# A nanobody against a BLUF domain-containing protein, swap by swap

A phenylalanine sits in a loop of our target, a BLUF domain-containing protein from Pirellulaceae, offering both an aromatic ring and backbone hydrogen bonding to a partner. That loop and nearby helices form the site for a 119-residue nanobody. All structures and binding effects here are computed, not measured.

Target sequence: MGQNNLENQLSRLIYCSETIKPLPMDGFMHIRRTTRDNNELNDITGLLAYGEGRFLQILEGSRDIVSETYARILDDPLHHSCCLIQFTSCSERFFDGWTMRHLTVQQDTLEQIGFFERFQPQLWSADRCLSFALKYSVWTGKNEADAHSALTAV

Starting nanobody: QVQLQESGGGLVQAGGSLRLSCAASGTIGYILVMGWYRQAPGKQREWVAGIFPDGSTSYADFVKGRFTISRDNAKNTVFLQMNSLKPEDTAVYYCNRFLVRRGETYDPWGKGTQVTVSS

Structure prediction before any mutation:
Amino acid sequence: MGQNNLENQLSRLIYCSETIKPLPMDGFMHIRRTTRDNNELNDITGLLAYGEGRFLQILEGSRDIVSETYARILDDPLHHSCCLIQFTSCSERFFDGWTMRHLTVQQDTLEQIGFFERFQPQLWSADRCLSFALKYSVWTGKNEADAHSALTAV
Amino acid sequence: QVQLQESGGGLVQAGGSLRLSCAASGTIGYILVMGWYRQAPGKQREWVAGIFPDGSTSYADFVKGRFTISRDNAKNTVFLQMNSLKPEDTAVYYCNRFLVRRGETYDPWGKGTQVTVSS
């Protein structure tokens, strides 16, 4: 007799959005704090990138919790023009052991990891979004290795 | 469980070429995010090259265009073509996934494959 574990099925969601330009300082800090707190309580991992007035976020967690989290994002007045890029089941996390990685995107770093276009996640495939997130994480970890290694060991 | 098997190493003279292979058994899709690493005697293991979900690649600075990573999803295998080899490339070469993980950032390491470049 099989079990139905759809509520616990591990999933990955990728979306992008736009925000007010310039983003108020306390607006961005609120997004970072609220996202981190909710994700820790609900076992969500992933990445939140901000650049060029745009967000790209990757959420990994149970299907129902990721769905609920995205619904709250759609209602957040700091997000405009939300675009769902991918929502799929997955067998493992790419950002395991990491509550939510936050990045401010710099064009020089994009070019160093092989992205010669501007930060335009609304034009990227899901695979390109994942490759960006992984490459950027490797690049920042390499340049901050001692500090990040100590933090990721927790 | 996923098992990794490195092969293709050997002894070559400086300027020579080798092609390393990394065969993965286990979960399909495993090789979408793979890297090559190396460890010379008395040194820390260091990243050499990576291949990513969109098929794009990345290389350590010391590669300087001499190595090429590629994959064959049908055979669940990742390759490292090494050209213009130098004595400083002498090391044991390993493959592994590279994921952002807490604690151990890698699956258990395999035996690796020895590359020895004579001058």
């Amino acid at each position: 007799m099989g079990q139905n574990n759809l509520e616990n099925q591990l999933s990955r969601l990728i979306y992008c959005s736009e925000t007010i330009k310039p983003l108020p300082m306390d607006g961005f800090m609120h997004i970072r704090r609220t996202t981190r707190d909710n994700n820790e309580l609900n076992d969500i991992t992933g990445l939140l990138a901000y650049g060029e007035g745009r967000f790209l976020q990757i959420l990994e967690g149970s299907r129902d919790i990721v769905s609920e989290t995205y619904a709250r994002i759609l209602d957040d007045p700091l997000h405009h023009s939300c675009c769902l890029i991918q929502f799929t089941s997955c067998s493992e996390r790419f950002f395991d052991g990491w509550t939510m990685r936050h990045l401010t995107v710099q064009q020089d770093t994009l070019e160093q990891i092989g992205f010669f276009e501007r930060f335009q996640p609304q034009l990227w495939s899901a695979d390109r979004c994942l490759s960006f997130a992984l490459k950027y994480s490797v690049w920042t970890g390499k340049n901050e290795a001692d500090a990040h290694s100590a933090l990721t060991a927790v | 469980q996923v098992q990794l098997q490195e092969s293709g190493g050997g002894l070559v003279q400086a300027g020579g070429s080798l092609r390393l292979s990394c065969a993965a058994s286990g979960t399909i899709g495993y090789i979408l995010v793979m890297g090559w690493y190396r460890q010379a005697p008395g040194k820390q293991r260091e990243w050499v090259a990576g291949i990513f979900p969109d098929g794009s690649t990345s290389y350590a600075d010391f590669v300087k265009g001499r190595f090429t990573i590629s994959r064959d999803n049908a055979k669940n295998t990742v390759f490292l073509q090494m050209n213009s080899l130098k004595p400083e490339d002498t090391a044991v070469y390993y493959c592994n996934r590279f994921l952002v993980r807490r604690g151990e950032t890698y699956d258990p390491w395999g035996k690796g494959t020895q590359v020895t470049v004579s001058s």

Numbering runs sequentially along each chain, with no antibody scheme. The phenylalanine is target F94, initially contacted by the binder's CDR1 and CDR3 loops, while CDR2 lies against the target helix spanning D127 to K135. In each step, a script makes one swap in the parent, meaning the best binder so far.

## Along CDR3

Step 1. If we swap in E104R, does the binder hold the target any differently?

Prediction: Yes, it holds on better. The CDR3 glutamate has no stable partner, whereas arginine forms a salt bridge with target D146 and a hydrogen bond to target S149. The pose shifts, bringing binder V100 against target L134. Reversing the charge plausibly suits this acidic patch. E104R is kept.

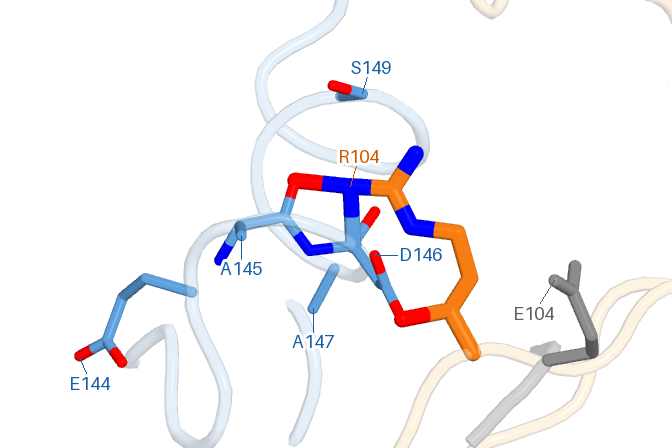
E104R near target D146 and S149, with the old side chain gray, the new one orange and target residues blue. Only one of the repeated predictions is pictured each time, with dashes for its possible hydrogen bonds; the text counts only contacts that most of the models share.

Step 2. Would R101F be preferred over the parent for engaging the target?

Prediction: No, the parent binds better. The arginine only grazes the target, while phenylalanine settles against target F94, F95 and W98. But the binder moves, and its V100 loses a backbone hydrogen bond with target F94, a cost that may outweigh the aromatic packing.

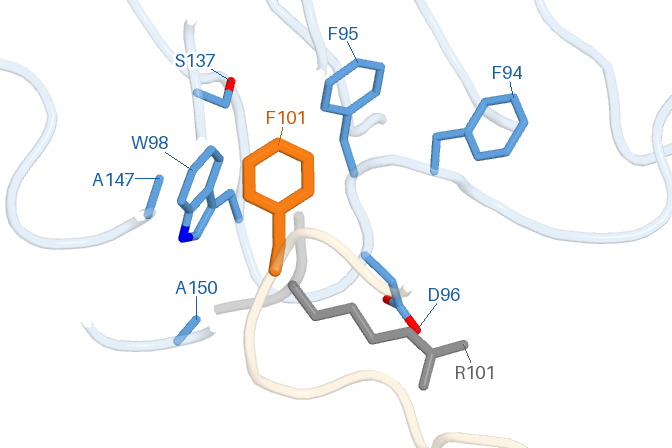
R101F with target F94, F95 and W98.

## CDR2 and CDR3 around the helix

Step 3. Is S56L affinity-enhancing, affinity-reducing or neutral?

Prediction: Strongly affinity-reducing. This CDR2 serine hydrogen-bonds to target K135, which a leucine side chain cannot do. The variant cannot be placed reliably on the target, so blaming the lost hydroxyl remains an inference.

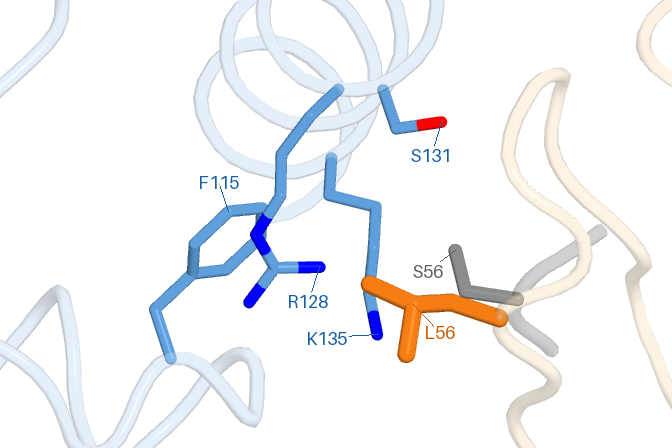
S56L with target R128, S131 and K135.

Step 4. How does V100P compare with the parent in affinity?

Prediction: It outperforms the parent. Proline lacks a backbone NH, and this CDR3 position gives up its hydrogen bond with target F94. It gains a backbone hydrogen bond to target W98 and still rests on target F95 and L134. The ring may hold the loop in a favorable shape. V100P joins E104R in the parent.

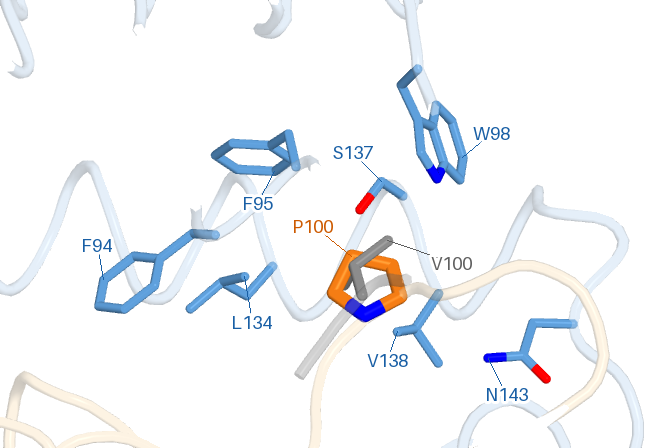
V100P among target F94, F95, W98 and L134.

Step 5. With proline now next door, does swapping in R101F change the binder's grip?

Prediction: Yes, it loses hold. The binder's arginine makes only glancing contacts, and phenylalanine reaches target F95, S137 and the target's own R101. As the pose shifts, binder P100 loses its contact with target F95 and its bond to target W98. In both backgrounds, the ring seems to gain at its neighbor's expense.

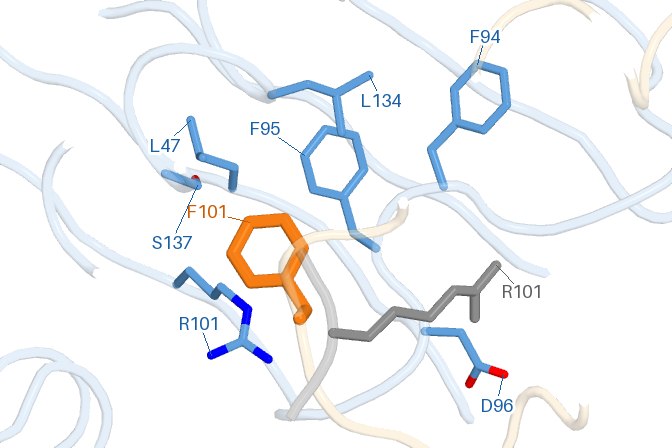
Binder R101F with target F95, R101 and S137.

Step 6. Would F52L be preferred over the parent?

Prediction: No, the parent binds better. In CDR2, phenylalanine covers target L134 and K135. Leucine touches target S131 and K135 in a shifted pose, and binder S56 loses its hydrogen bond to that lysine. The broader ring probably seats CDR2 better on the helix.

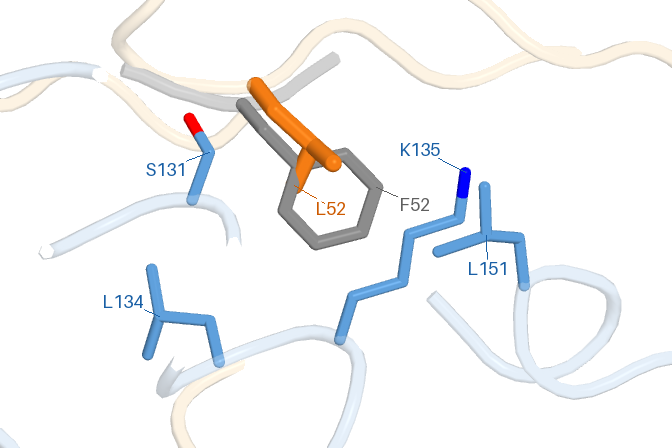
F52L beside target S131, L134 and K135.

Step 7. Does D54V count as affinity-enhancing, affinity-reducing or neutral?

Prediction: Affinity-reducing, by a wide margin. The CDR2 aspartate forms a salt bridge with target R128 and hydrogen-bonds to target S131 through both side chain and backbone. No trustworthy pose emerges for valine, whose side chain offers neither charge nor hydrogen bonding, a likely reason for the drop.

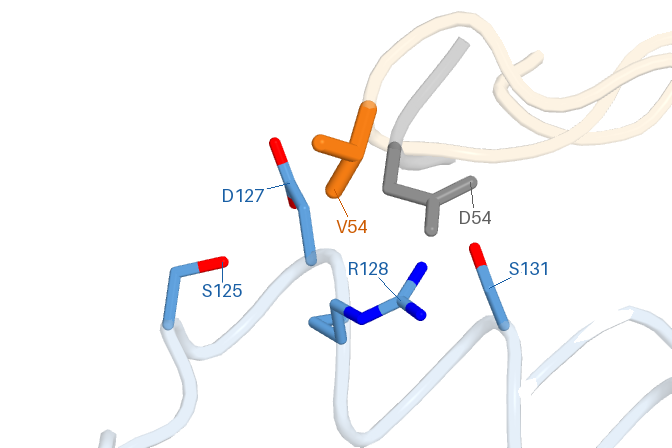
D54V laid onto the parent's pose, with target D127, R128 and S131.

## The framework face and the loops beside it

Step 8. How does the affinity of F98M compare with the parent's?

Prediction: It surpasses the parent's. This CDR3 phenylalanine lies against target A147 and A150, while methionine meets target H148. The pose changes and the framework joins in, with binder Y37 contacting target T152 and binder W47 contacting target A145 and H148. A slimmer, flexible side chain may let these surfaces approach. F98M is carried forward with E104R+V100P.

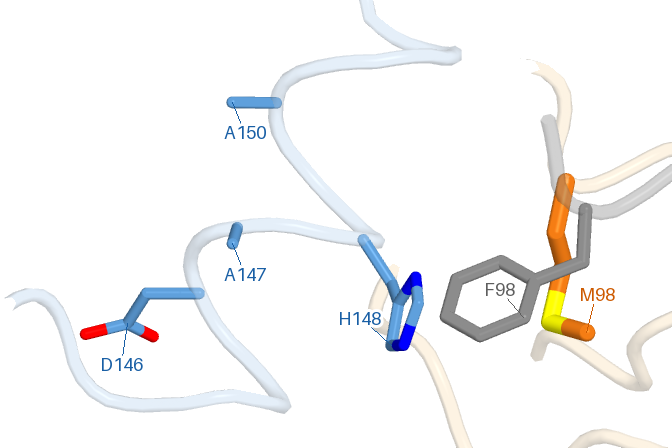
F98M with target A147, H148 and A150.

Step 9. If we swap in P53H, does the binder hold on any differently?

Prediction: Yes, its hold is far weaker. The CDR2 proline nestles against target D127, L130, S131 and L134. Histidine keeps all but D127, yet the binder shifts and its Y37 and W47 lose contacts, despite some gains elsewhere. The larger ring may not fit the original seat.

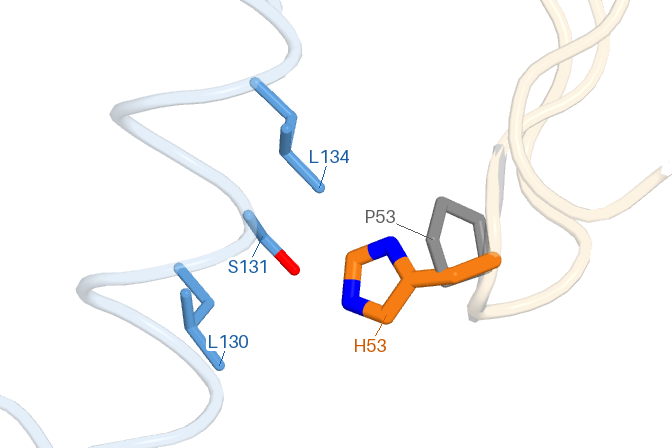
P53H with target L130, S131 and L134, the old binder laid onto the new pose.

Step 10. Would P100L be favored over the parent for engaging the target?

Prediction: No, the parent binds better. Leucine restores CDR3's backbone hydrogen bond with target F94 but gives up target W98 and L134, and some framework contacts fall away as the pose moves. Both valine and leucine make that bond and both trail proline, suggesting that loop shape matters more.

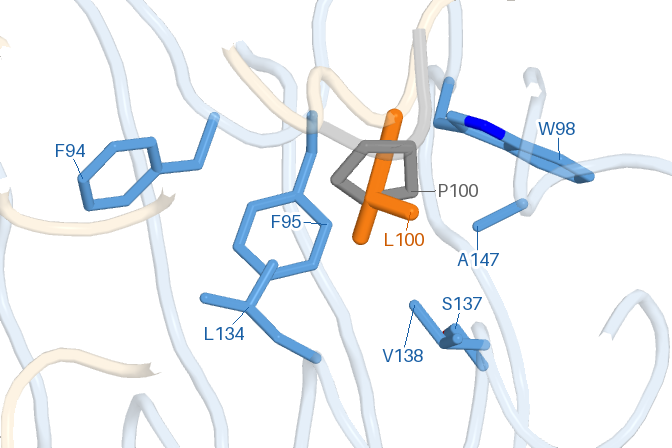
P100L among target F94, F95, W98 and S137.

Step 11. Is T57F affinity-enhancing, affinity-reducing or neutral?

Prediction: Affinity-reducing. Either residue at this CDR2 position merely brushes target K135. The pose shifts and binder Y37 and W47 lose contacts, but the local interactions do not explain why.

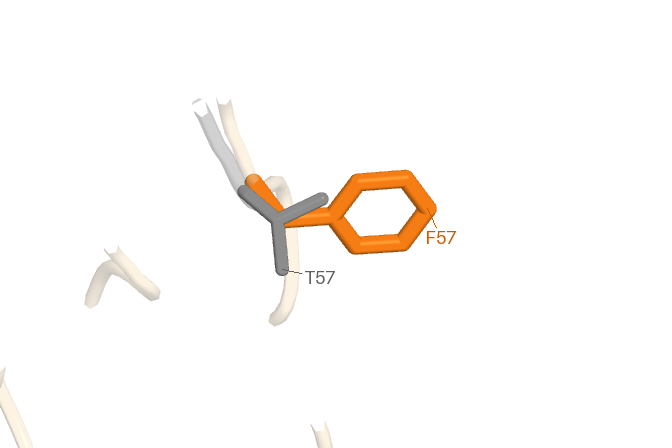
T57F, with no target residue close enough to be drawn.

Step 12. How does P53S measure up to the parent in affinity?

Prediction: It falls far short. Serine replaces the proline lying against the target helix and yields no dependable pose. Since both a larger and a smaller residue fare badly, proline's rigidity and compact nonpolar ring may be what CDR2 needs here.

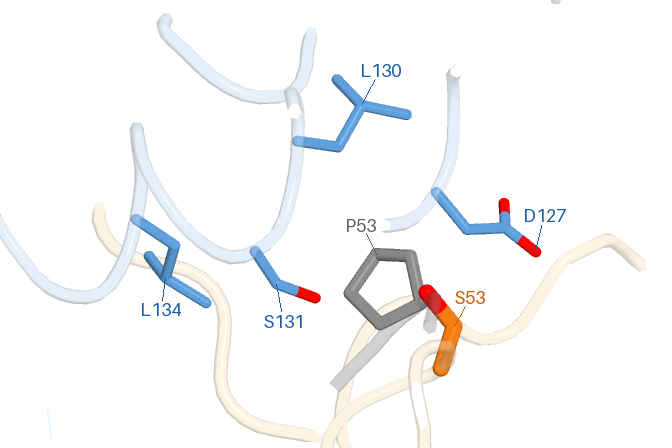
P53S with target D127, L130, S131 and L134.

## Around the F94 loop

Step 13. Does swapping in L99Q alter the binder's hold?

Prediction: Yes, it weakens sharply. The CDR3 leucine presses against target F94, whereas glutamine leaves it and only skims target D96, A150 and L151. Neighboring binder residues gain contacts in the new pose, but binder W47 loses several. A polar amide seems a poor partner for this ring.

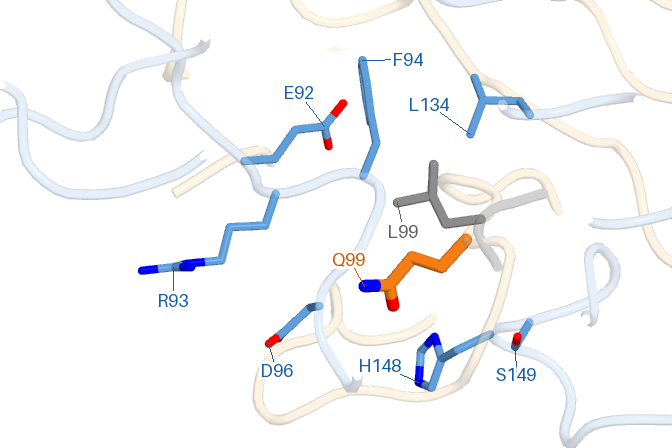
L99Q near target E92, F94 and D96.

Step 14. Would L99V be preferred over the parent?

Prediction: No, the parent binds better. Valine keeps the contact with target F94, but binder P100 loses its bond to target W98 and its packing against target L134. The penalty is milder than for glutamine, suggesting that nonpolar character helps and that leucine's length or shape matters too.

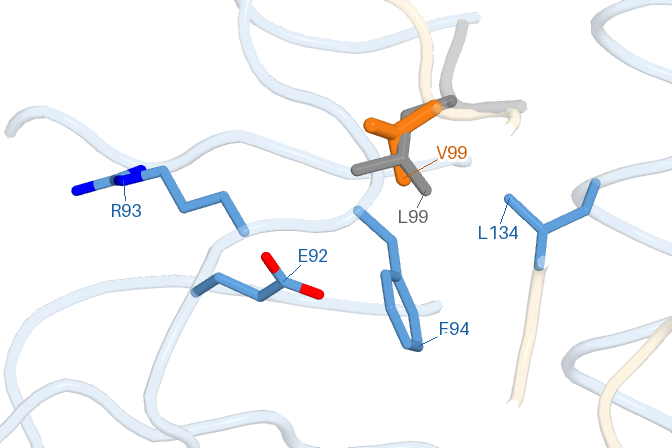
L99V with target E92, F94 and L134.

Step 15. Does R102L enhance affinity, reduce it or leave it alone?

Prediction: It reduces affinity greatly. This CDR3 arginine lies along target G97 and W98 and shares a backbone hydrogen bond with target D96. Leucine finds no lasting contact, and the repositioned binder sheds framework contacts. The arginine makes no salt bridge here, so its reach or its effect on loop shape may be what counts.

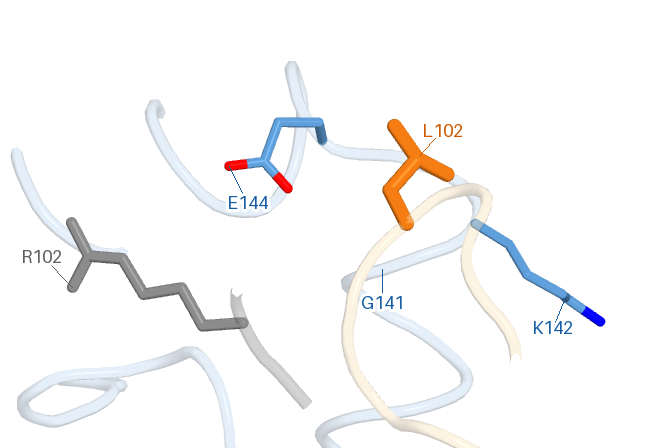
R102L with target G141, K142 and E144, the old binder laid onto the new pose.

Step 16. How does V33W compare with the parent in affinity?

Prediction: It falls well short. Both residues at this CDR1 position touch target F94 and L134. With tryptophan, however, binder W47 loses target E144 and S149, including a backbone hydrogen bond to the latter. The added bulk may keep the interface from closing fully.

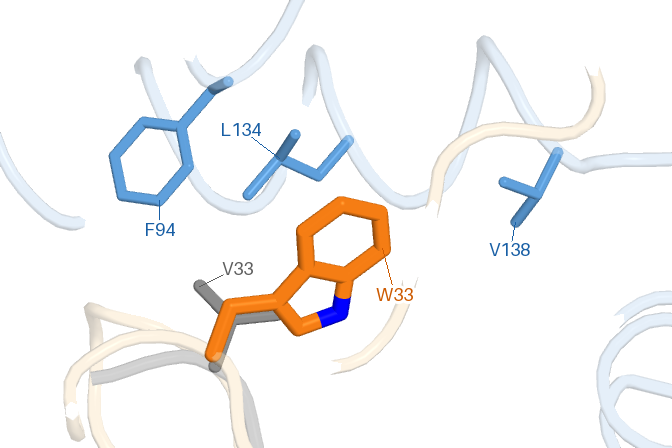
V33W with target F94, L134 and V138.

## The whole interface

The best design is F98M+V100P+E104R, predicted to bind far better than the start, with moderate confidence in its modelled interface.

Final nanobody: QVQLQESGGGLVQAGGSLRLSCAASGTIGYILVMGWYRQAPGKQREWVAGIFPDGSTSYADFVKGRFTISRDNAKNTVFLQMNSLKPEDTAVYYCNRMLPRRGRTYDPWGKGTQVTVSS

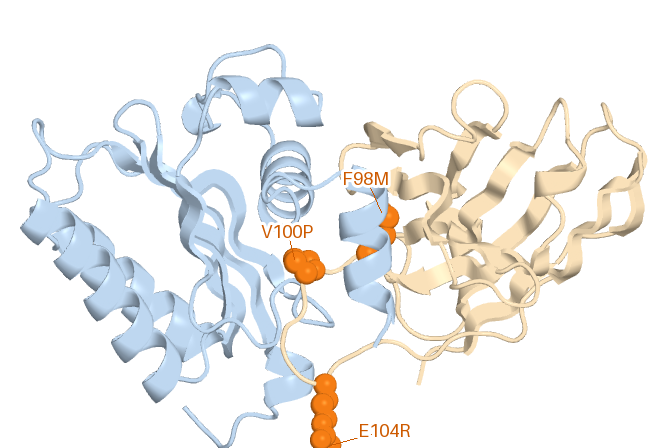
The final complex, with the target pale blue, the binder pale orange and side chains that differ from the start as orange spheres.

What does this target want from a binder? Around target F94, F95 and L134, the predictions favor modestly sized nonpolar side chains: binder V33, L99 and a rigid P100, with the long R102 following the target loop. Along the target's D127 to K135 helix, they favor CDR2 as it starts: an aromatic F52, a compact P53, an acidic D54 facing target R128, and a small hydroxyl on S56 for target K135.

Near target H148, they favor a flexible M98 on the binder, which comes with added contacts from framework Y37 and W47. Arginine is preferred to glutamate at binder position 104, although its salt bridge does not persist in the final model.

The predictions argue against bulky aromatics at binder positions 33, 57 and 101, a polar amide at 99, replacing either the P53 or P100 ring, and putting nonpolar residues in place of D54, S56 or R102. A new local contact seems worth little when it dislodges the neighboring loop or the framework.